A protein surface that mixes nonpolar groups with exposed charges asks two things of a binder: to cover the former closely, and to place compatible polar groups near the latter. The site considered here, on a gamma-butyrobetaine hydroxylase-like domain-containing protein from Ferrovibrio sp., posed this problem to an 81-residue minibinder. All structures and effects were computed rather than measured, each outcome reflecting how a structure prediction model rated the interface.

The target sequence was: MLLAMAAAAVQPDFSGADAPDEIILGDDGRRLELRFPDDAGLAVDADTLRAACRCAWCTKAKVEGAFPGGFSGLRITQIRPIGTYAVNLHFSDGHDRGVFPWSYLRQIAAPGG

The starting binder sequence was: ESRPPISEEEAAFAVRTFVYDAQREGYSGTLSPEQVREHARDFVRFLREYASEEAADDFYNEMGEAMGMSPDAVREWLARP

Computed backbone of the complex, before any changes:
Amino acid sequence: MLLAMAAAAVQPDFSGADAPDEIILGDDGRRLELRFPDDAGLAVDADTLRAACRCAWCTKAKVEGAFPGGFSGLRITQIRPIGTYAVNLHFSDGHDRGVFPWSYLRQIAAPGG
Amino acid sequence: ESRPPISEEEAAFAVRTFVYDAQREGYSGTLSPEQVREHARDFVRFLREYASEEAADDFYNEMGEAMGMSPDAVREWLARP
């Protein structure tokens, strides 16, 4: 079930709101940088993004106790747009199923830890 | 109430990403329709076991839209021996 609210913290938002002006791979693919028309921009390490992957395969792996405890030294090797609402990210560990809506990228990048 | 390992939000996101993967593999050329079918059968079992019947129904709807099939046609496609 999809909710109409764009509640960034607890629910997925597939609306395409908050699309960045520019997406850049920094630090030889180790960092994803997003630039928005009305914001300072955001940056997130590849390792953090990989750990935050919520694709079907990672969701299943987490439930089954097979998801790695951490990631280190990963690079993003490819970025592919998905409609107007998300990106698919390919990682140097061979994982190419990651789907990251713009709102989720903002959540991951938000200072909280 | 229910104690499923994943929430409805997590299940909905997983459904969307499964459907994206299924469509993408058709463009990258590595999976046959039978391989996609077998992955989908496993995923529906996973949804029923760890999420809900509602999540499985969402899968049939979303996959059907992606494939140009009705939800019932998706069910029949997955039920084939």

In the starting model, the binder's first helix lay across the site, while its second met the target helix that carries Ala56, Trp57, Thr59, Lys60 and Val63. Each mutant was made from the best design so far, termed the incumbent, and was compared with it.

The substitution Glu9→Ile, in the binder's first helix, gave a large predicted loss. Glu9 had rested against target Gln11 and Pro12 and formed a salt bridge with target Arg54. The mutant could not be placed reliably on the target, so its contacts were unknown, but a branched hydrocarbon cannot pair with arginine, and the missing carboxylate was a plausible cause.

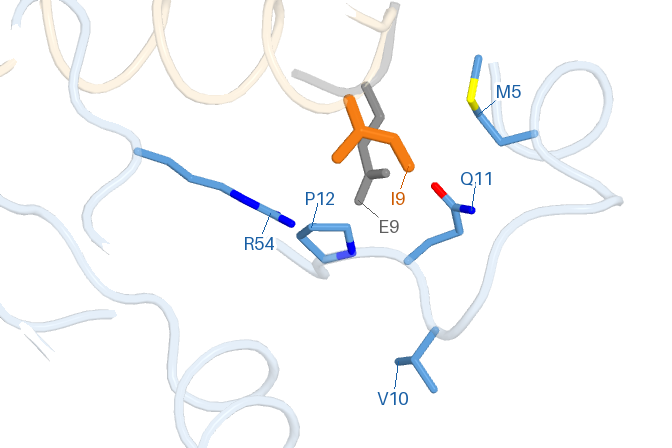
Binder Glu9→Ile near target Met5, Val10, Gln11, Pro12 and Arg54, with the old side chain in gray, the new one in orange and target residues in blue. The close-ups each come from a single predicted structure, whose polar contacts are dashed; the discussion ignores those that don't recur across predictions.

Phe13→Tyr, a turn further along, left the prediction essentially unchanged and was not retained. The phenylalanine had sat among target Pro12, Phe14, Arg54 and Pro101. Tyrosine kept all of these contacts except Pro12 and added a hydrogen bond to the backbone of target Val99. The new bond may only have repaid the lost contact and the cost of taking a hydroxyl out of water.

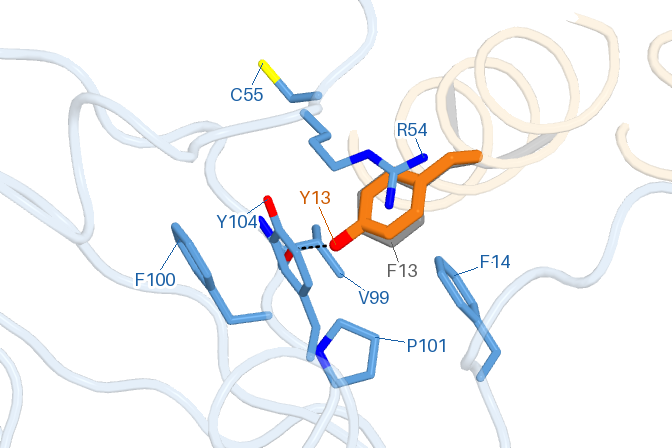
Binder Phe13→Tyr among target residues including Phe14, Arg54, Val99 and Pro101.

The calculation strongly disfavored Ala14→Lys, also in the first helix. The alanine methyl had fitted against target Ala56 and Thr59, whereas the lysine mutant had no well-defined binding mode. A long, charged side chain probably lacked room where the two proteins approached so closely.

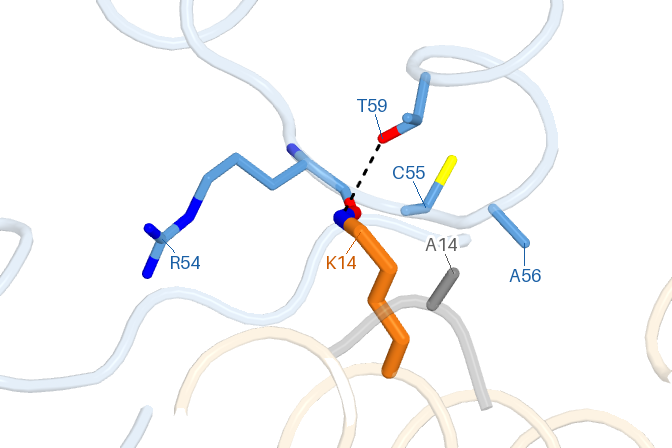
Binder Ala14→Lys beside target Arg54, Cys55, Ala56 and Thr59.

In the second helix, Asp42→Asn was expected to hurt considerably. Asp42 had only grazed target Lys60, yet this nearly equal-sized replacement left the binder's placement uncertain. So slight a contact did not explain the result, although attraction between aspartate and lysine might have mattered without close packing.

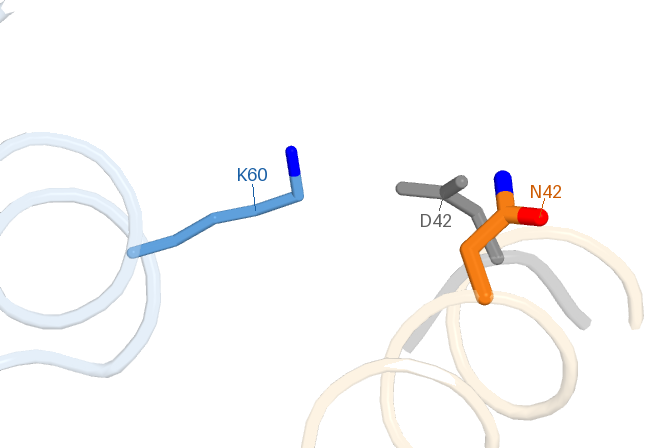
Binder Asp42→Asn with target Lys60.

Phe46→His, on the next turn of that helix, brought a large predicted loss. Phe46 had lain across target Thr59, Lys60 and Val63, and no dependable complex emerged with histidine. The smaller, more polar ring was presumably a poor cover for a patch made of methyl groups and the hydrocarbon stem of a lysine.

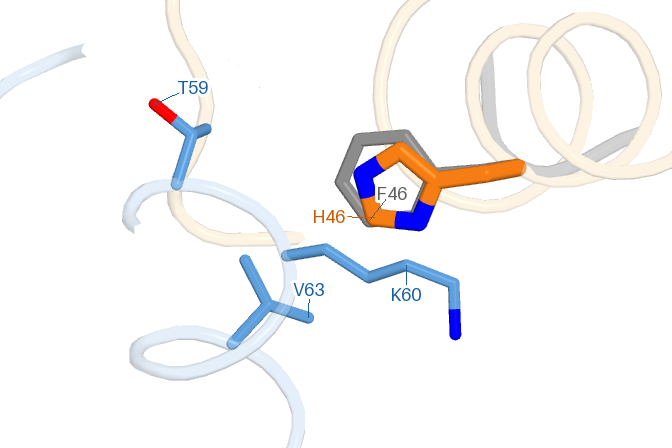
Binder Phe46→His, superimposed on the earlier design's pose, with target Thr59, Lys60 and Val63.

The first-helix mutant Glu10→Ala was heavily disfavored by the calculation. Glu10 had made only marginal contact with target Arg54, and the alanine mutant had no settled orientation. Direct contacts offered little explanation; reduced negative charge near the arginine was one possibility.

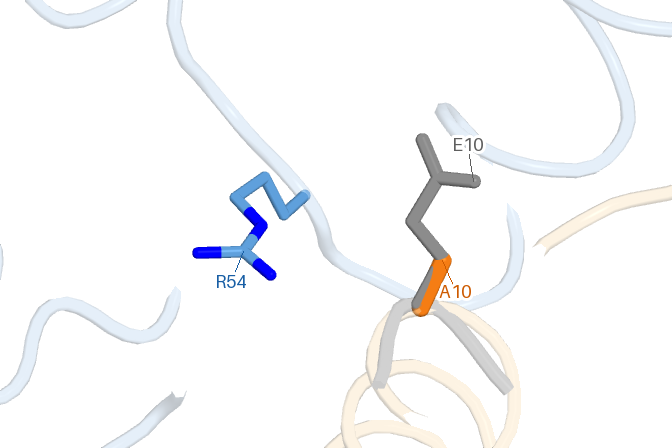
Binder Glu10→Ala, overlaid on the earlier design's pose, with target Arg54.

With Phe13→Asn, the predicted loss was large. The substitution removed the ring that had engaged target Pro12, Phe14, Arg54 and Pro101, and the model could no longer position the binder with confidence. Since tyrosine had been tolerated, the position appeared to need a broad aromatic surface, which a short amide could not supply.

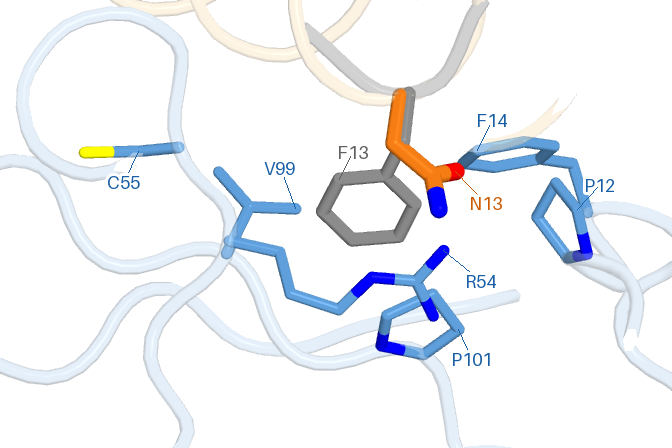
Binder Phe13→Asn, placed on the earlier design's pose, with target residues including Pro12, Phe14, Arg54 and Pro101.

Phe46→Tyr was expected to hurt severely. The original packing against target Thr59, Lys60 and Val63 gave way to an uncertain arrangement, although only a hydroxyl had been added. Together with the histidine mutant, this suggested that aromaticity alone was insufficient and that the patch disfavored a ring bearing polar atoms.

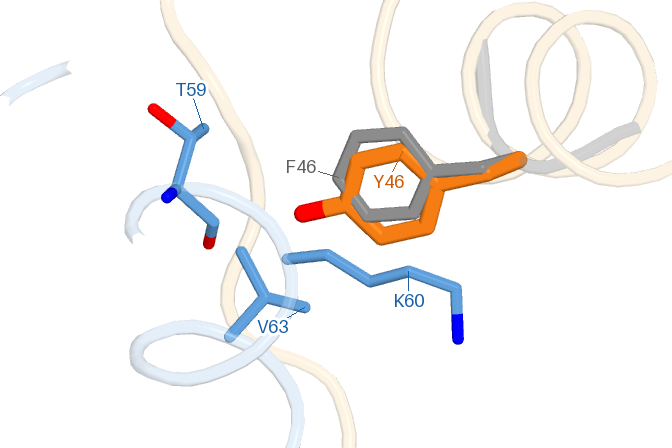
Binder Phe46→Tyr, overlaid on the earlier design's pose, beside target Thr59, Lys60 and Val63.

The charge reversal Asp21→Arg, in the first helix, was strongly disfavored in the prediction. Asp21 had formed a hydrogen bond with target Trp57 and a salt bridge with target Arg97, against which it also packed. The mutant's contacts could not be established, but a bulky cation facing Arg97 would probably have introduced repulsion and crowding.

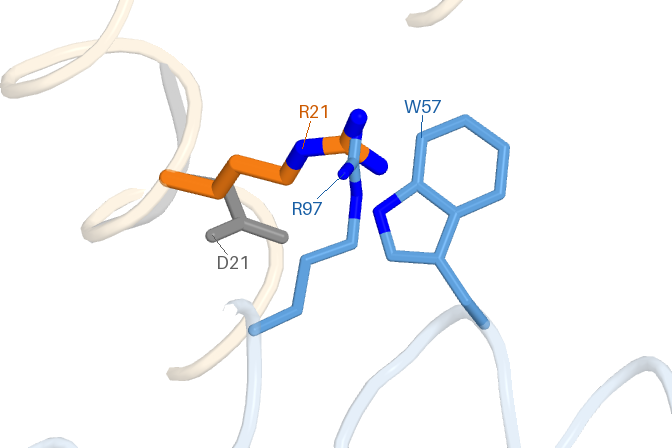
Binder Asp21→Arg, superimposed on the earlier design's pose, with target Trp57 and Arg97.

A large predicted loss followed Asp42→Gln. A longer, neutral amide replaced the carboxylate that had brushed target Lys60, and the complex became poorly defined. Glutamine thus fared as asparagine had, suggesting that extra reach and hydrogen-bonding capacity did not make up for the charge.

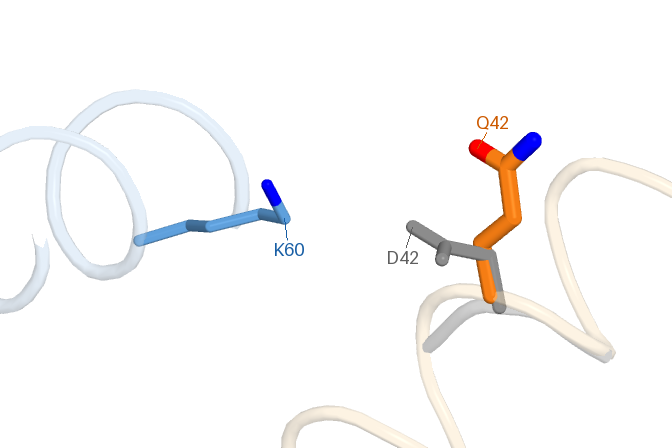
Binder Asp42→Gln beside target Lys60.

Asp42→Lys was likewise expected to hurt greatly. It put a positive charge where aspartate had approached target Lys60, and no reliable binding geometry resulted. All three replacements removed the negative charge, which made an electrostatic role a reasonable inference, though the faint original contact could not establish one.

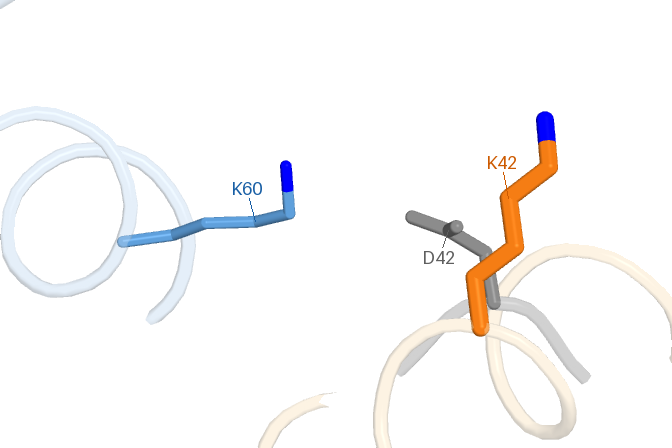
Binder Asp42→Lys near target Lys60.

Tyr20→Asp, in the first helix, was sharply disfavored by the calculation. The tyrosine had covered Ile82, Asn88 and Val99 on the target's strands; with aspartate, the binder's position was unresolved. A short carboxylate would likely have left this largely nonpolar surface uncovered, while being costly to bury itself.

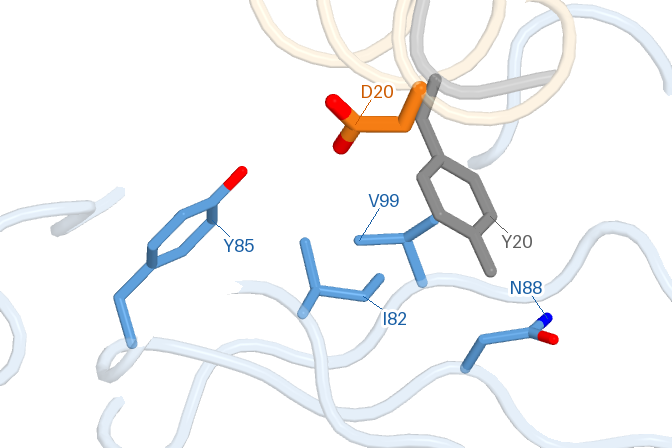
Binder Tyr20→Asp, placed on the earlier design's pose, with target Ile82, Tyr85, Asn88 and Val99.

Phe43→His, in the second helix, produced a clear predicted loss, though a smaller one than the preceding losses, and the starting design remained the incumbent. Phe43 had rested on target Ala56, and the mutant was not convincingly docked. A methyl group offers imidazole no hydrogen-bonding partner, which may explain the preference for phenylalanine.

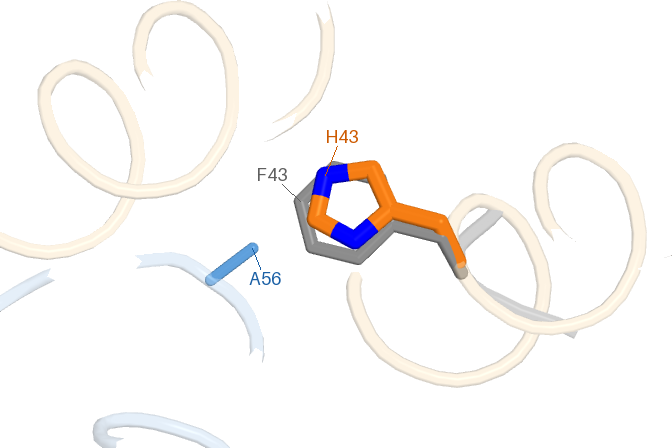
Binder Phe43→His, overlaid on the earlier design's pose, with target Ala56.

Thr17→Ala, in the first helix, gave a large predicted gain, and this mutant became the incumbent. Threonine had packed against target Cys55 and Val99 and hydrogen-bonded to the backbone of target Ala56; alanine kept the packing without the bond. Elsewhere, binder Arg24 gained contact with target Arg80, and binder Glu25 formed a salt bridge with target Arg97. Binder Ala14 lost its contact with target Ala56, and binder Asp21 its hydrogen bond to target Trp57.

The smaller side chain may have let the helix settle differently against the target. Alanine also suits helices better than β-branched threonine does, and the two explanations could not be separated. In either case, a modelled hydrogen bond had proved a poor guide to whether a residue was worth keeping.

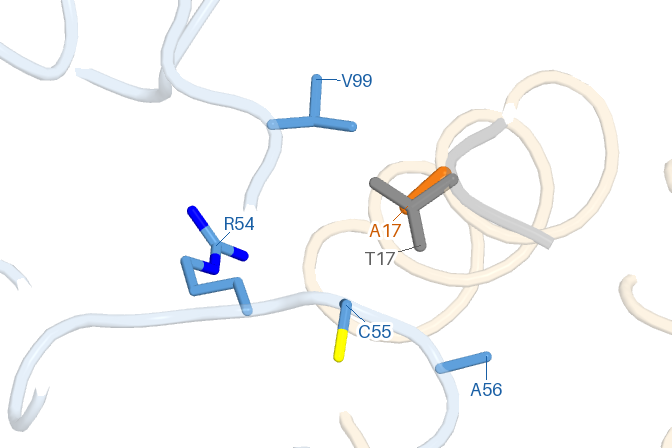
Binder Thr17→Ala among target Arg54, Cys55, Ala56 and Val99.

On the Ala17 background, Arg3→Tyr in the binder's N-terminal loop was disfavored by the calculation and was discarded. Arg3 had only skimmed target Val63, and tyrosine found no persistent partner. Binder Arg24 also lost its packing against target Arg80. The local contacts did not account for the outcome, which may have reflected an indirect shift in the interface.

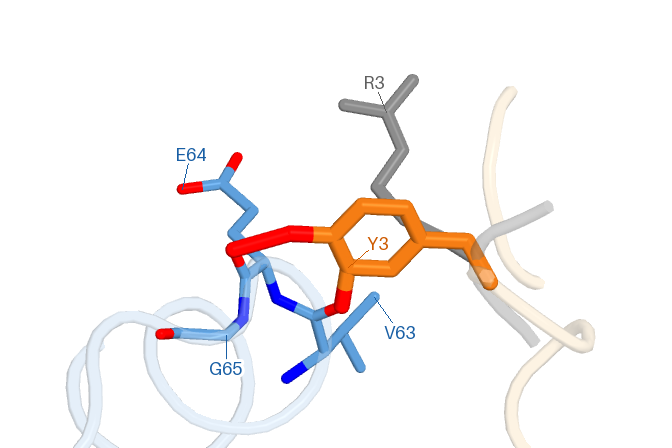
Binder Arg3→Tyr near target Val63, Glu64 and Gly65.

Glu9→His was expected to hurt substantially. In the incumbent, Glu9 touched target Pro12 and paired with target Arg54. Histidine held no stable contact with the target, and the hydrogen bond from binder Arg24 to the backbone of target Asp96 disappeared as well. With both a nonpolar and a mostly neutral polar replacement disfavored, the salt bridge seemed the likeliest requirement here.

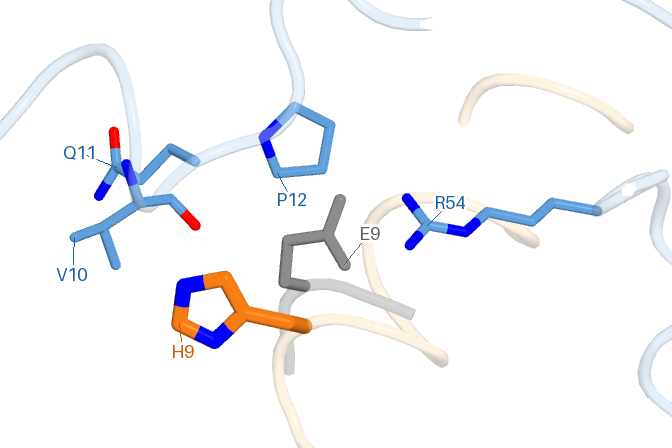
Binder Glu9→His with target Val10, Gln11, Pro12 and Arg54.

Asp21→Asn was favored by the calculation and joined Ala17 in a new incumbent. The side chain still packed against target Arg97, but exchanged its salt bridge for a hydrogen bond to that residue's backbone. An amide can donate hydrogen bonds, unlike a carboxylate, and is cheaper to remove from water. With binder Glu25 already pairing with Arg97, a second negative charge may have been dispensable. In this light, the earlier arginine mutant more plausibly suffered from its bulk or positive charge than from removal of the acid alone, although it was made on the Thr17 background.

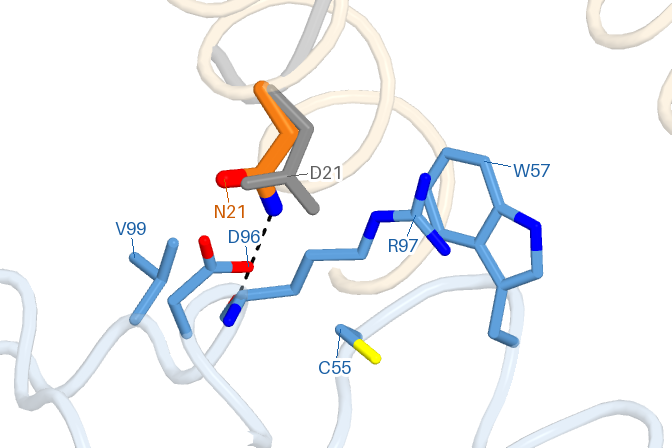
Binder Asp21→Asn, with the old binder superimposed on the new pose, among target Cys55, Trp57, Asp96, Arg97 and Val99.

The best design overall carried Thr17→Ala and Asp21→Asn, had a confidently modelled interface, and represented a large predicted gain over the start. Its sequence was: ESRPPISEEEAAFAVRAFVYNAQREGYSGTLSPEQVREHARDFVRFLREYASEEAADDFYNEMGEAMGMSPDAVREWLARP

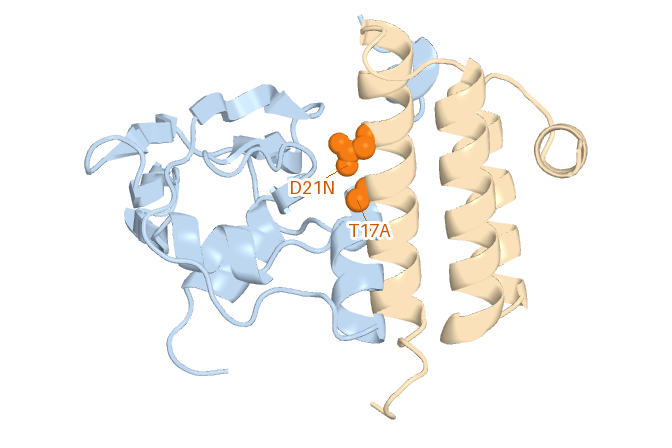
The whole final complex, with the target in pale blue, the binder in pale orange and the side chains that differ from the start as orange spheres.

Taken together, the predictions favored a binder with aromatic side chains around a pair of small ones. In the first helix, position 13 accepted phenylalanine or tyrosine against target Phe14, Arg54 and Pro101, and Tyr20 covered target Ile82, Asn88 and Val99. Between them, alanine was preferred at position 14, against target Thr59, and at position 17, against target Cys55 and Val99. In the second helix, phenylalanine was favored at position 43, over target Ala56, and at position 46, over target Thr59, Lys60 and Val63.

Among polar groups, the calculation favored binder Glu9 opposite target Arg54 and a neutral amide at position 21, bonded to the backbone of target Arg97. Binder Arg24 and Glu25 formed modelled salt bridges with target Asp96 and Arg97, respectively, but were never varied. Binder Glu10, Asp42 and, less strongly, Arg3 were best retained despite their slight contacts. The predictions argued against removing the acids at positions 9, 10 and 42, placing long cations at 14 or 21, exchanging the rings at 13 or 20 for short polar groups, and introducing polar rings at 43 or 46.